Client: The target is an OmpR/PhoB-type domain-containing protein from Micromonosporaceae.

Target sequence: MSLGGQSVDLTRLEFDLLVFLAENPRRVFTRLQLLGAVWGYDHAVARTVDVHVRRLRAKIGDGVPLVTTVYGVGYRLADDAPVRLVDG

Starting nanobody, numbered sequentially along the chain: QVQLQESGGGLVQAGGSLRLSCAASGYTSSINQMGWYRQAPGKEREFVAAISSSGSTPYADSVKGRFTISRDNAKNTVYLQMNSLKPEDTAVYYCAALARGSEWIIYWGQGTQVTVSS

Co-folded model of the target and the binder:
């Protein structure tokens, strides 16, 4: 099988973050909630949510908003994010 | 569009092995990355493993050294070889694909049950 021709190579945590936000498109998550859900509470000290959001925006965003910063709260998937889900 | 079909789940004793398959069909040239997630009863769905177009194969810490993801390009299929299985590996395993159409699309399979008995 040939995986697609796009030159995007997400790390584990970037892929996990994208999937988590896309599965919960109307929910706002605090940094602590994201650390628990995506990084796992046991691994939170080794990573920053803000860095991974920035990297994901650069790799996936296609020049449009992907992730919305909710001032004073955290992050959510942008309303018009260029990502959608298809269940099997 | 892309369709994903998982297979290979079942009941196995602790210490045993299973191989899951995820066959992709349809517009498979759009697929950038494929991976496996799992969800145990009463728990959040969690990442297990992925394989990217560049061949990178990240794993969750809980499965490193026991699980191996691989691909067969001719069959548009990704495999998860699960060795040294433990009861805590019991879950529904879902195949996921990240694909590029007119926008990015995340496809999910329907899931396959893996049950590891003590």
């Amino acid at each position: 099988m040939s995986l697609g021709g796009q030159s995007v190579d997400l790390t584990r945590l970037e892929f996990d973050l994208l999937v988590f936000l896309a599965e919960n498109p109307r929910r706002v998550f605090t940094r602590l909630q994201l650390l628990g859900a995506v990084w796992g509470y046991d691994h939170a000290v080794a990573r920053t949510v803000d860095v991974h959001v920035r990297r994901l925006r650069a790799k996936i965003g296609d020049g449009v908003p992907l992730v919305t910063t909710v001032y004073g709260v955290g992050y959510r998937l942008a309303d018009d994010a260029p990502v959608r889900l298809v269940d099997g | 569009q892309v369709q994903l079909q998982e297979s290979g789940g079942g009941l196995v004793q602790a210490g045993g092995s299973l191989r899951l398959s995820c066959a992709a069909s349809g517009y498979t040239s759009s697929i950038n990355q494929m991976g496996w997630y799992r969800q145990a009863p009463g728990k959040e769905r969690e990442f297990v493993a992925a394989i990217s177009s560049s061949g990178s194969t990240p794993y969750a810490d809980s499965v490193k050294g026991r699980f191996t993801i691989s691909r067969d390009n001719a069959k548009n299929t990704v495999y998860l070889q699960m060795n040294s299985l433990k009861p805590e590996d019991t879950a529904v395993y879902y195949c996921a694909a990240l694909a590029r159409g007119s926008e990015w699309i995340i496809y999910w399979g329907q899931g396959t049950q893996v049950t590891v008995s003590s």

Consultant: All the structures and outcomes here come from computational predictions of the binding interface, not from measurements.

Client: How does the substitution Q33S, in the binder's CDR1, affect the favourability of binding?

Consultant: It is predicted to go down. Q33 rests against the target's L10 and hydrogen-bonds to its backbone. Serine may be too short to do either, though the variant has no reliable modelled placement to confirm this. The starting design remains the template, the best design so far, on which each step builds.

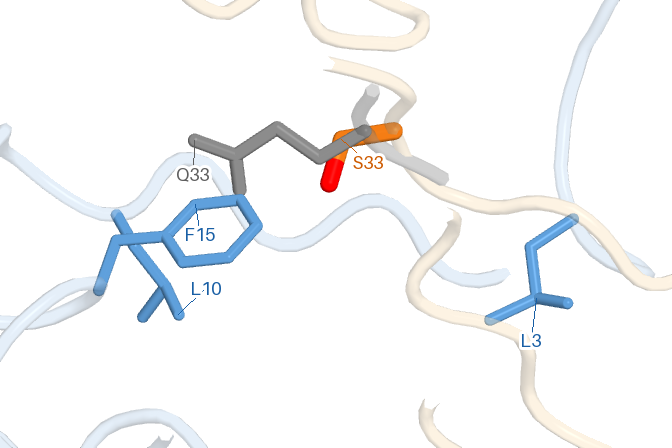
Q33S near the target's L3, L10 and F15, with the old side chain in gray, the new one in orange and target residues in blue. Here and below, any dashes link polar atoms that lie close in one sampled model; the text follows the consensus of the predictions, so the two can differ.

Client: Does the S52P variant, in CDR2, bind more tightly or more loosely than the template?

Consultant: Neither; it is expected to bind about as well. S52 hydrogen-bonds to the target's D9, which proline only grazes. The binder's Y37 and W108 also stop leaning on the target's V19 and E23, respectively. These contacts seem dispensable here, but nothing is gained, so S52 stays.

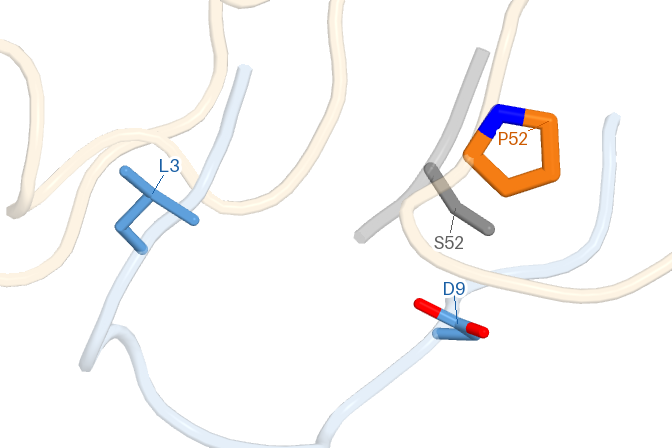
S52P beside the target's L3 and D9.

Client: After I31T, in CDR1, does binding go down?

Consultant: Yes, predicted binding goes down. I31 makes a hydrophobic contact with the target's L3, which the smaller, more polar threonine may weaken. The variant's position on the target is uncertain, so that is an inference. I31 is kept.

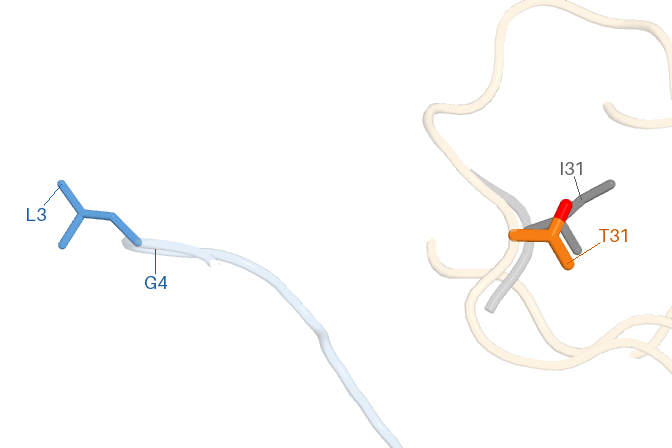
I31T with the target's L3 and G4.

Client: What does Q33M do to the favourability of binding?

Consultant: It is essentially unaffected in the prediction. Methionine gives up glutamine's hydrogen bond and packing at the target's L10 and lies against the target's helical F15 instead. The new nonpolar contact plausibly offsets the loss. The template keeps Q33.

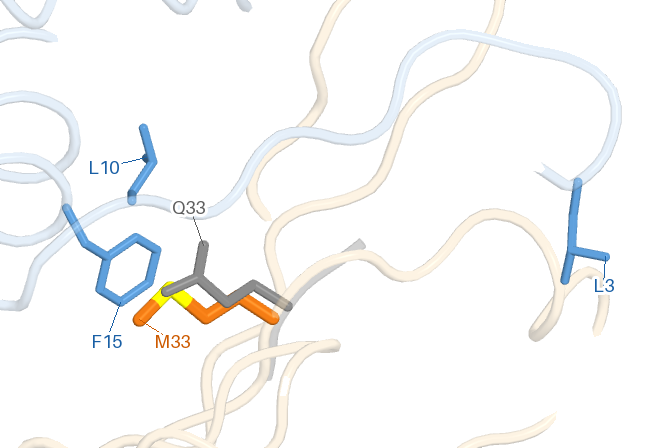
Q33M among the target's L3, L10 and F15.

Client: Is binding tighter or looser with R100Y, in CDR3?

Consultant: Looser, according to the prediction. R100 lies against the target's Q6, while the tyrosine variant settles into no dependable arrangement. A rigid ring may be hard to fit where a flexible arginine can bend away. The substitution is dropped.

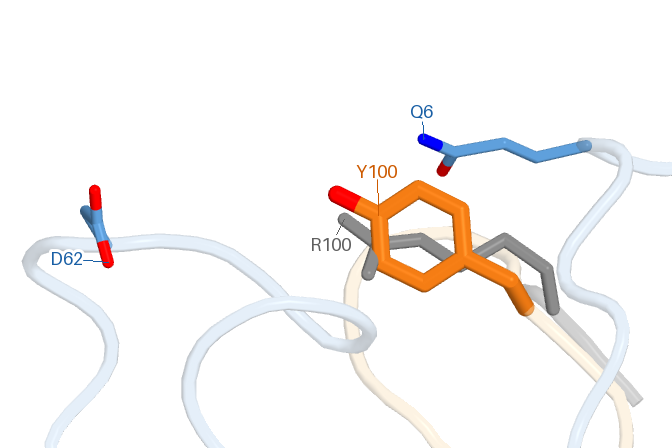
R100Y near the target's Q6 and D62.

Client: Does binding fall with R100T?

Consultant: No, it is predicted to rise sharply. Threonine packs against the target's V8 in place of Q6. The binder's W104 also gains contact with the target's L10, L18 and K59, although W104 and I106 lose the target's V83, and Y37 loses its V19. A compact residue may let CDR3 seat its tryptophan better than arginine or tyrosine allows. R100T enters the template.

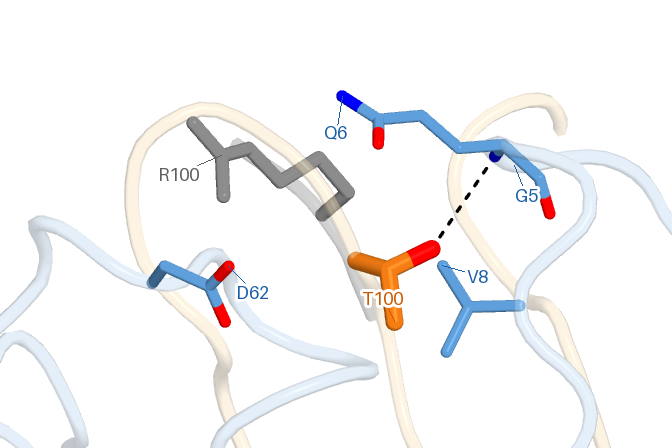
R100T with the target's G5, Q6, V8 and D62.

Client: How does binding respond to W104F, also in CDR3?

Consultant: Its computed favourability drops steeply. W104 nestles among the target's V8, L10, L18, K59 and I60, while its backbone hydrogen-bonds to that of the target's P82 and R84. Phenylalanine is probably too small to span this largely hydrophobic pocket, though no trustworthy complex emerges to show it. W104 stays.

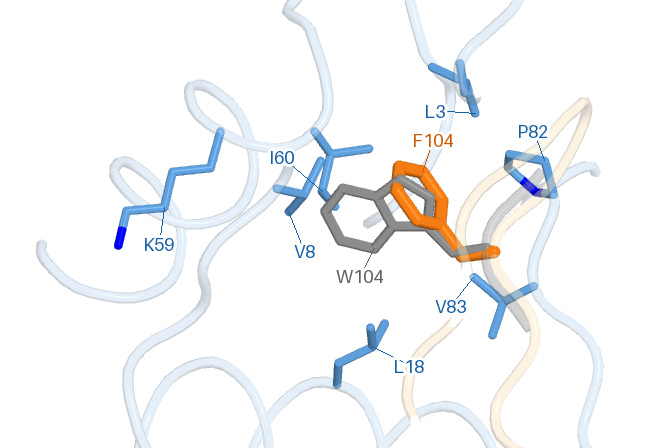
W104F amid the target's L3, V8, L18, K59, I60, P82 and V83.

Client: Does S54G, in CDR2, tighten or loosen binding?

Consultant: Neither; modelled binding is about the same. Glycine lacks the hydroxyl that hydrogen-bonds to the target's D9 and hardly meets that residue. The binder's P58 also loses touch with the target's R12. As at position 52, a single serine's bond to D9 appears expendable. The template is unchanged.

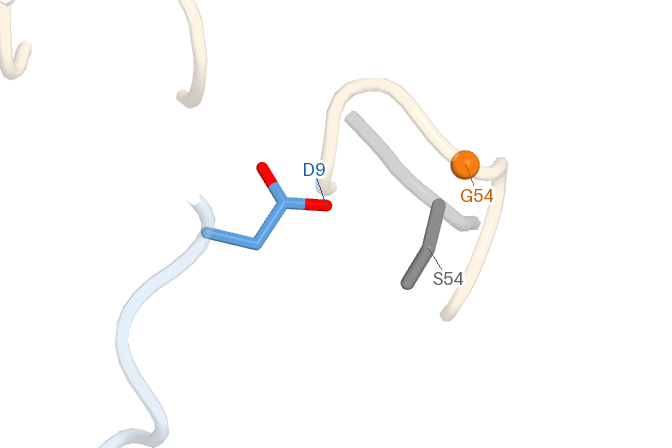
S54G next to the target's D9.

Client: Is there a drop in binding after L98V, in CDR3?

Consultant: Yes, a large predicted drop. L98 fits against the target's L10 and F15. Valine is also hydrophobic, but it is shorter and branches closer to the backbone, so it may not reach them. The variant cannot be placed with confidence, and L98 is retained.

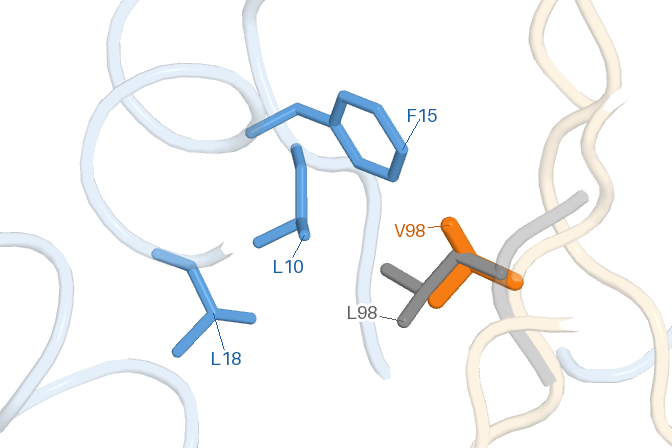
L98V facing the target's L10, F15 and L18.

Client: What is the effect of Q33Y on the favourability of binding?

Consultant: It is predicted to go up greatly. The binder trades glutamine's contacts at the target's L10 for tyrosine's packing against the target's R12 and F15. An aromatic ring suits both an arginine and another ring, and covering R12 as well may be what sets it apart from methionine. The template now carries Q33Y and R100T.

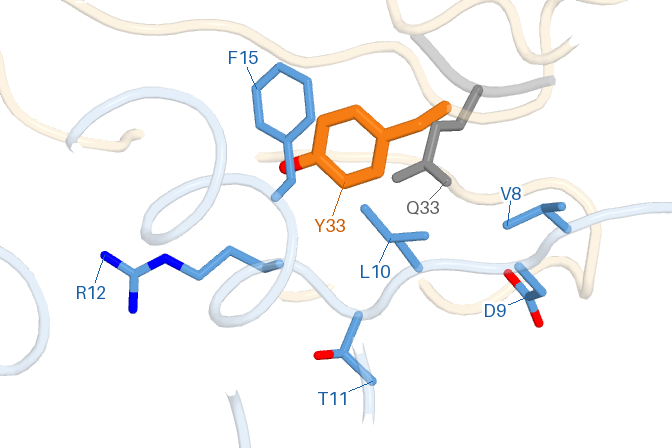
Q33Y alongside the target's V8, D9, L10, T11, R12 and F15.

Client: With Y33 in place, does W104F bind more tightly or more loosely than the template?

Consultant: More loosely, the prediction says. This time the contacts are visible: F104 keeps the backbone hydrogen bonds to the target's P82 and R84 and still touches I60, but loses V8, L10, L18 and K59. That supports the idea that the pocket needs tryptophan's larger ring system. W104 remains.

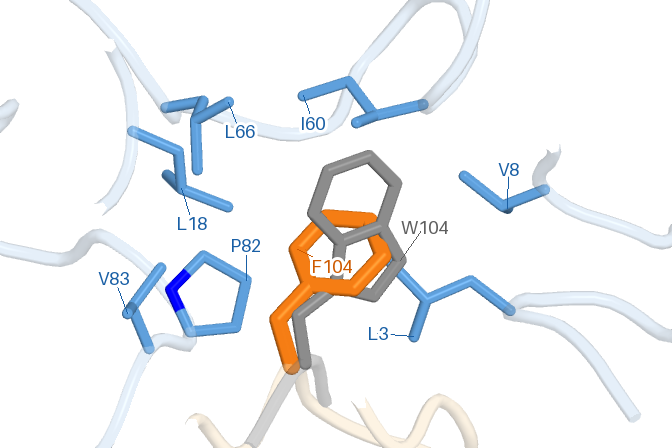
W104F with the target's L3, V8, L18, I60, L66, P82 and V83.

Client: Does Y33G reduce binding?

Consultant: Yes, expected binding falls a long way. Glycine has no side chain to replace tyrosine against the target's R12 and F15, and it may make CDR1 floppier. No convincing docked structure results. Together with serine, it suggests that very small residues suit this position poorly. Y33 stays.

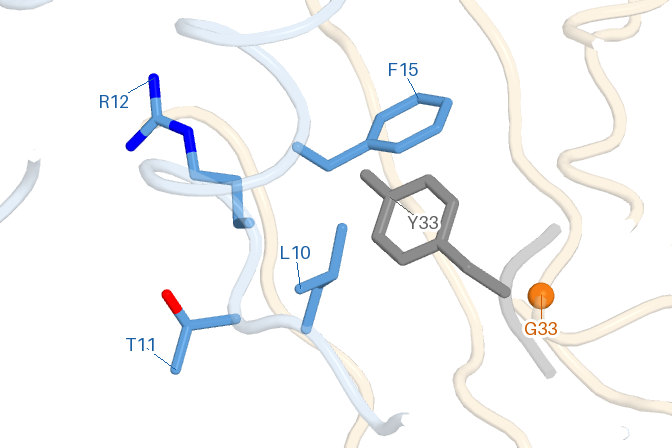
Y33G near the target's L10, T11, R12 and F15.

Client: How is the favourability of binding affected by I106T, in CDR3?

Consultant: It goes far down in the prediction. I106 sits against the target's F15, L18, V19 and L85, and its backbone pairs with the target's strand at R84 and V86. Threonine keeps the branched shape but brings less bulk and a hydroxyl to an oily patch. That is the likely cost, although the variant's binding geometry is unresolved. I106 is kept.

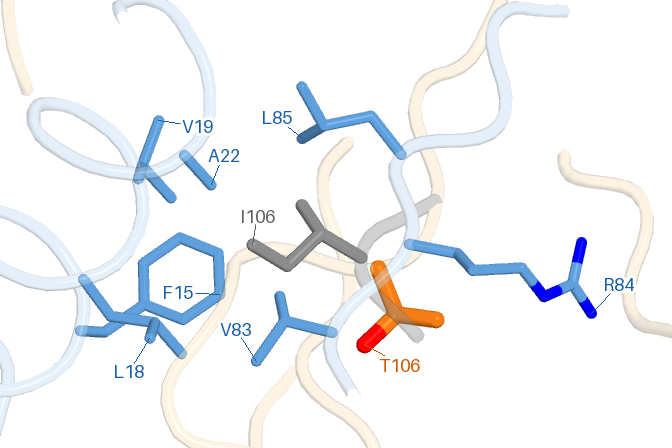
I106T, laid onto the template's pose, with the target's F15, L18, V19, A22, V83, R84 and L85.

Client: Next door, is the I105D variant a tighter or a looser binder?

Consultant: It is modelled as looser. Aspartate still touches the target's V86, as isoleucine does, and adds a salt bridge to the target's R84. However, the binder's W108 loses its backbone hydrogen bonding with V86. Aspartate is a poor strand former, so weaker strand pairing may outweigh the added attraction. The template keeps I105.

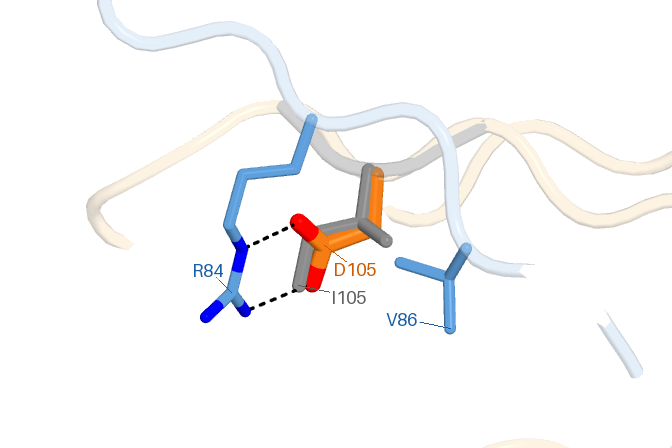
I105D beside the target's R84 and V86.

Client: After N32G, in CDR1, does binding decline?

Consultant: No, predicted binding stays about level. N32 hydrogen-bonds to the backbone of the target's V8, whereas glycine merely brushes the target's S7. New hydrogen bonds may compensate: one from the binder's T100 to that V8 backbone, and a backbone-mediated one between the binder's S53 and the target's D9. N32 stays.

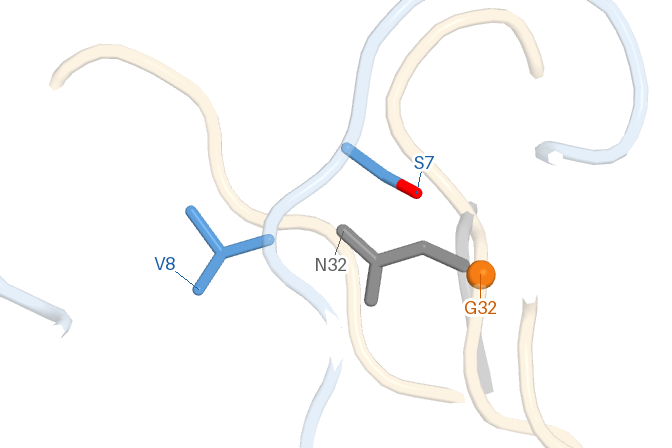
N32G with the target's S7 and V8.

Client: What happens to the favourability of binding with Y33W?

Consultant: The prediction has it falling heavily. Tryptophan touches the target's F15 and L10 and hydrogen-bonds to the L10 backbone, but no longer covers R12. Losing R12 may matter, and the bulkier rings may fit awkwardly, yet the contacts alone do not explain so large a fall. Y33 is retained.

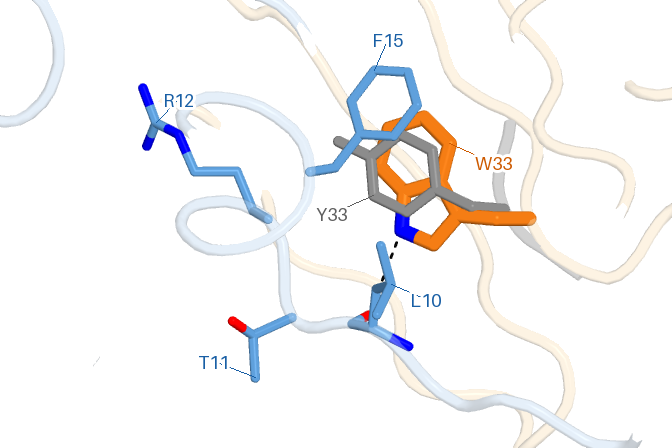
Y33W against the target's L10, T11, R12 and F15.

Client: Which design comes out best overall?

Consultant: The one carrying Q33Y and R100T. It is predicted to bind far better than the starting nanobody, and its interface is modelled with confidence.

Final sequence: QVQLQESGGGLVQAGGSLRLSCAASGYTSSINYMGWYRQAPGKEREFVAAISSSGSTPYADSVKGRFTISRDNAKNTVYLQMNSLKPEDTAVYYCAALATGSEWIIYWGQGTQVTVSS

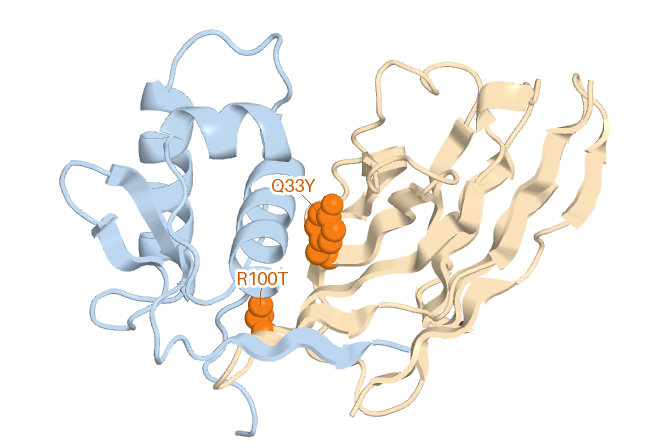
The whole final complex, with the target in pale blue, the binder in pale orange and the side chains that differ from the start as orange spheres.

Client: So what does this target want from a binder?

Consultant: The predictions favor a closely fitted hydrophobic core, supplied mostly by CDR3. That means tryptophan at binder position 104 for the pocket around the target's V8, L10, L18, K59 and I60, isoleucine at 106 for F15, L18, V19 and L85, and leucine at 98 for L10 and F15. They also favor compact threonine at 100, against the target's V8, and tyrosine at 33, across its R12 and F15.

The binder's backbone at 104, 106 and 108 pairs with the target between P82 and G88, and strand-friendly isoleucine does better than aspartate at 105. The binder's R45 and E103 form salt bridges with the target's E23 and R84, and Y37 hydrogen-bonds to its D16, but no step tests these side chains. Binder positions 32, 52 and 54 each tolerate losing their side-chain hydrogen bonding.

The predictions argue against shrinking the binder's hydrophobic residues at 98, 104 or 106, and against threonine at 31, tyrosine at 100, and either a tiny residue or tryptophan at 33. They also give no reward for an extra salt bridge that comes at the expense of backbone pairing.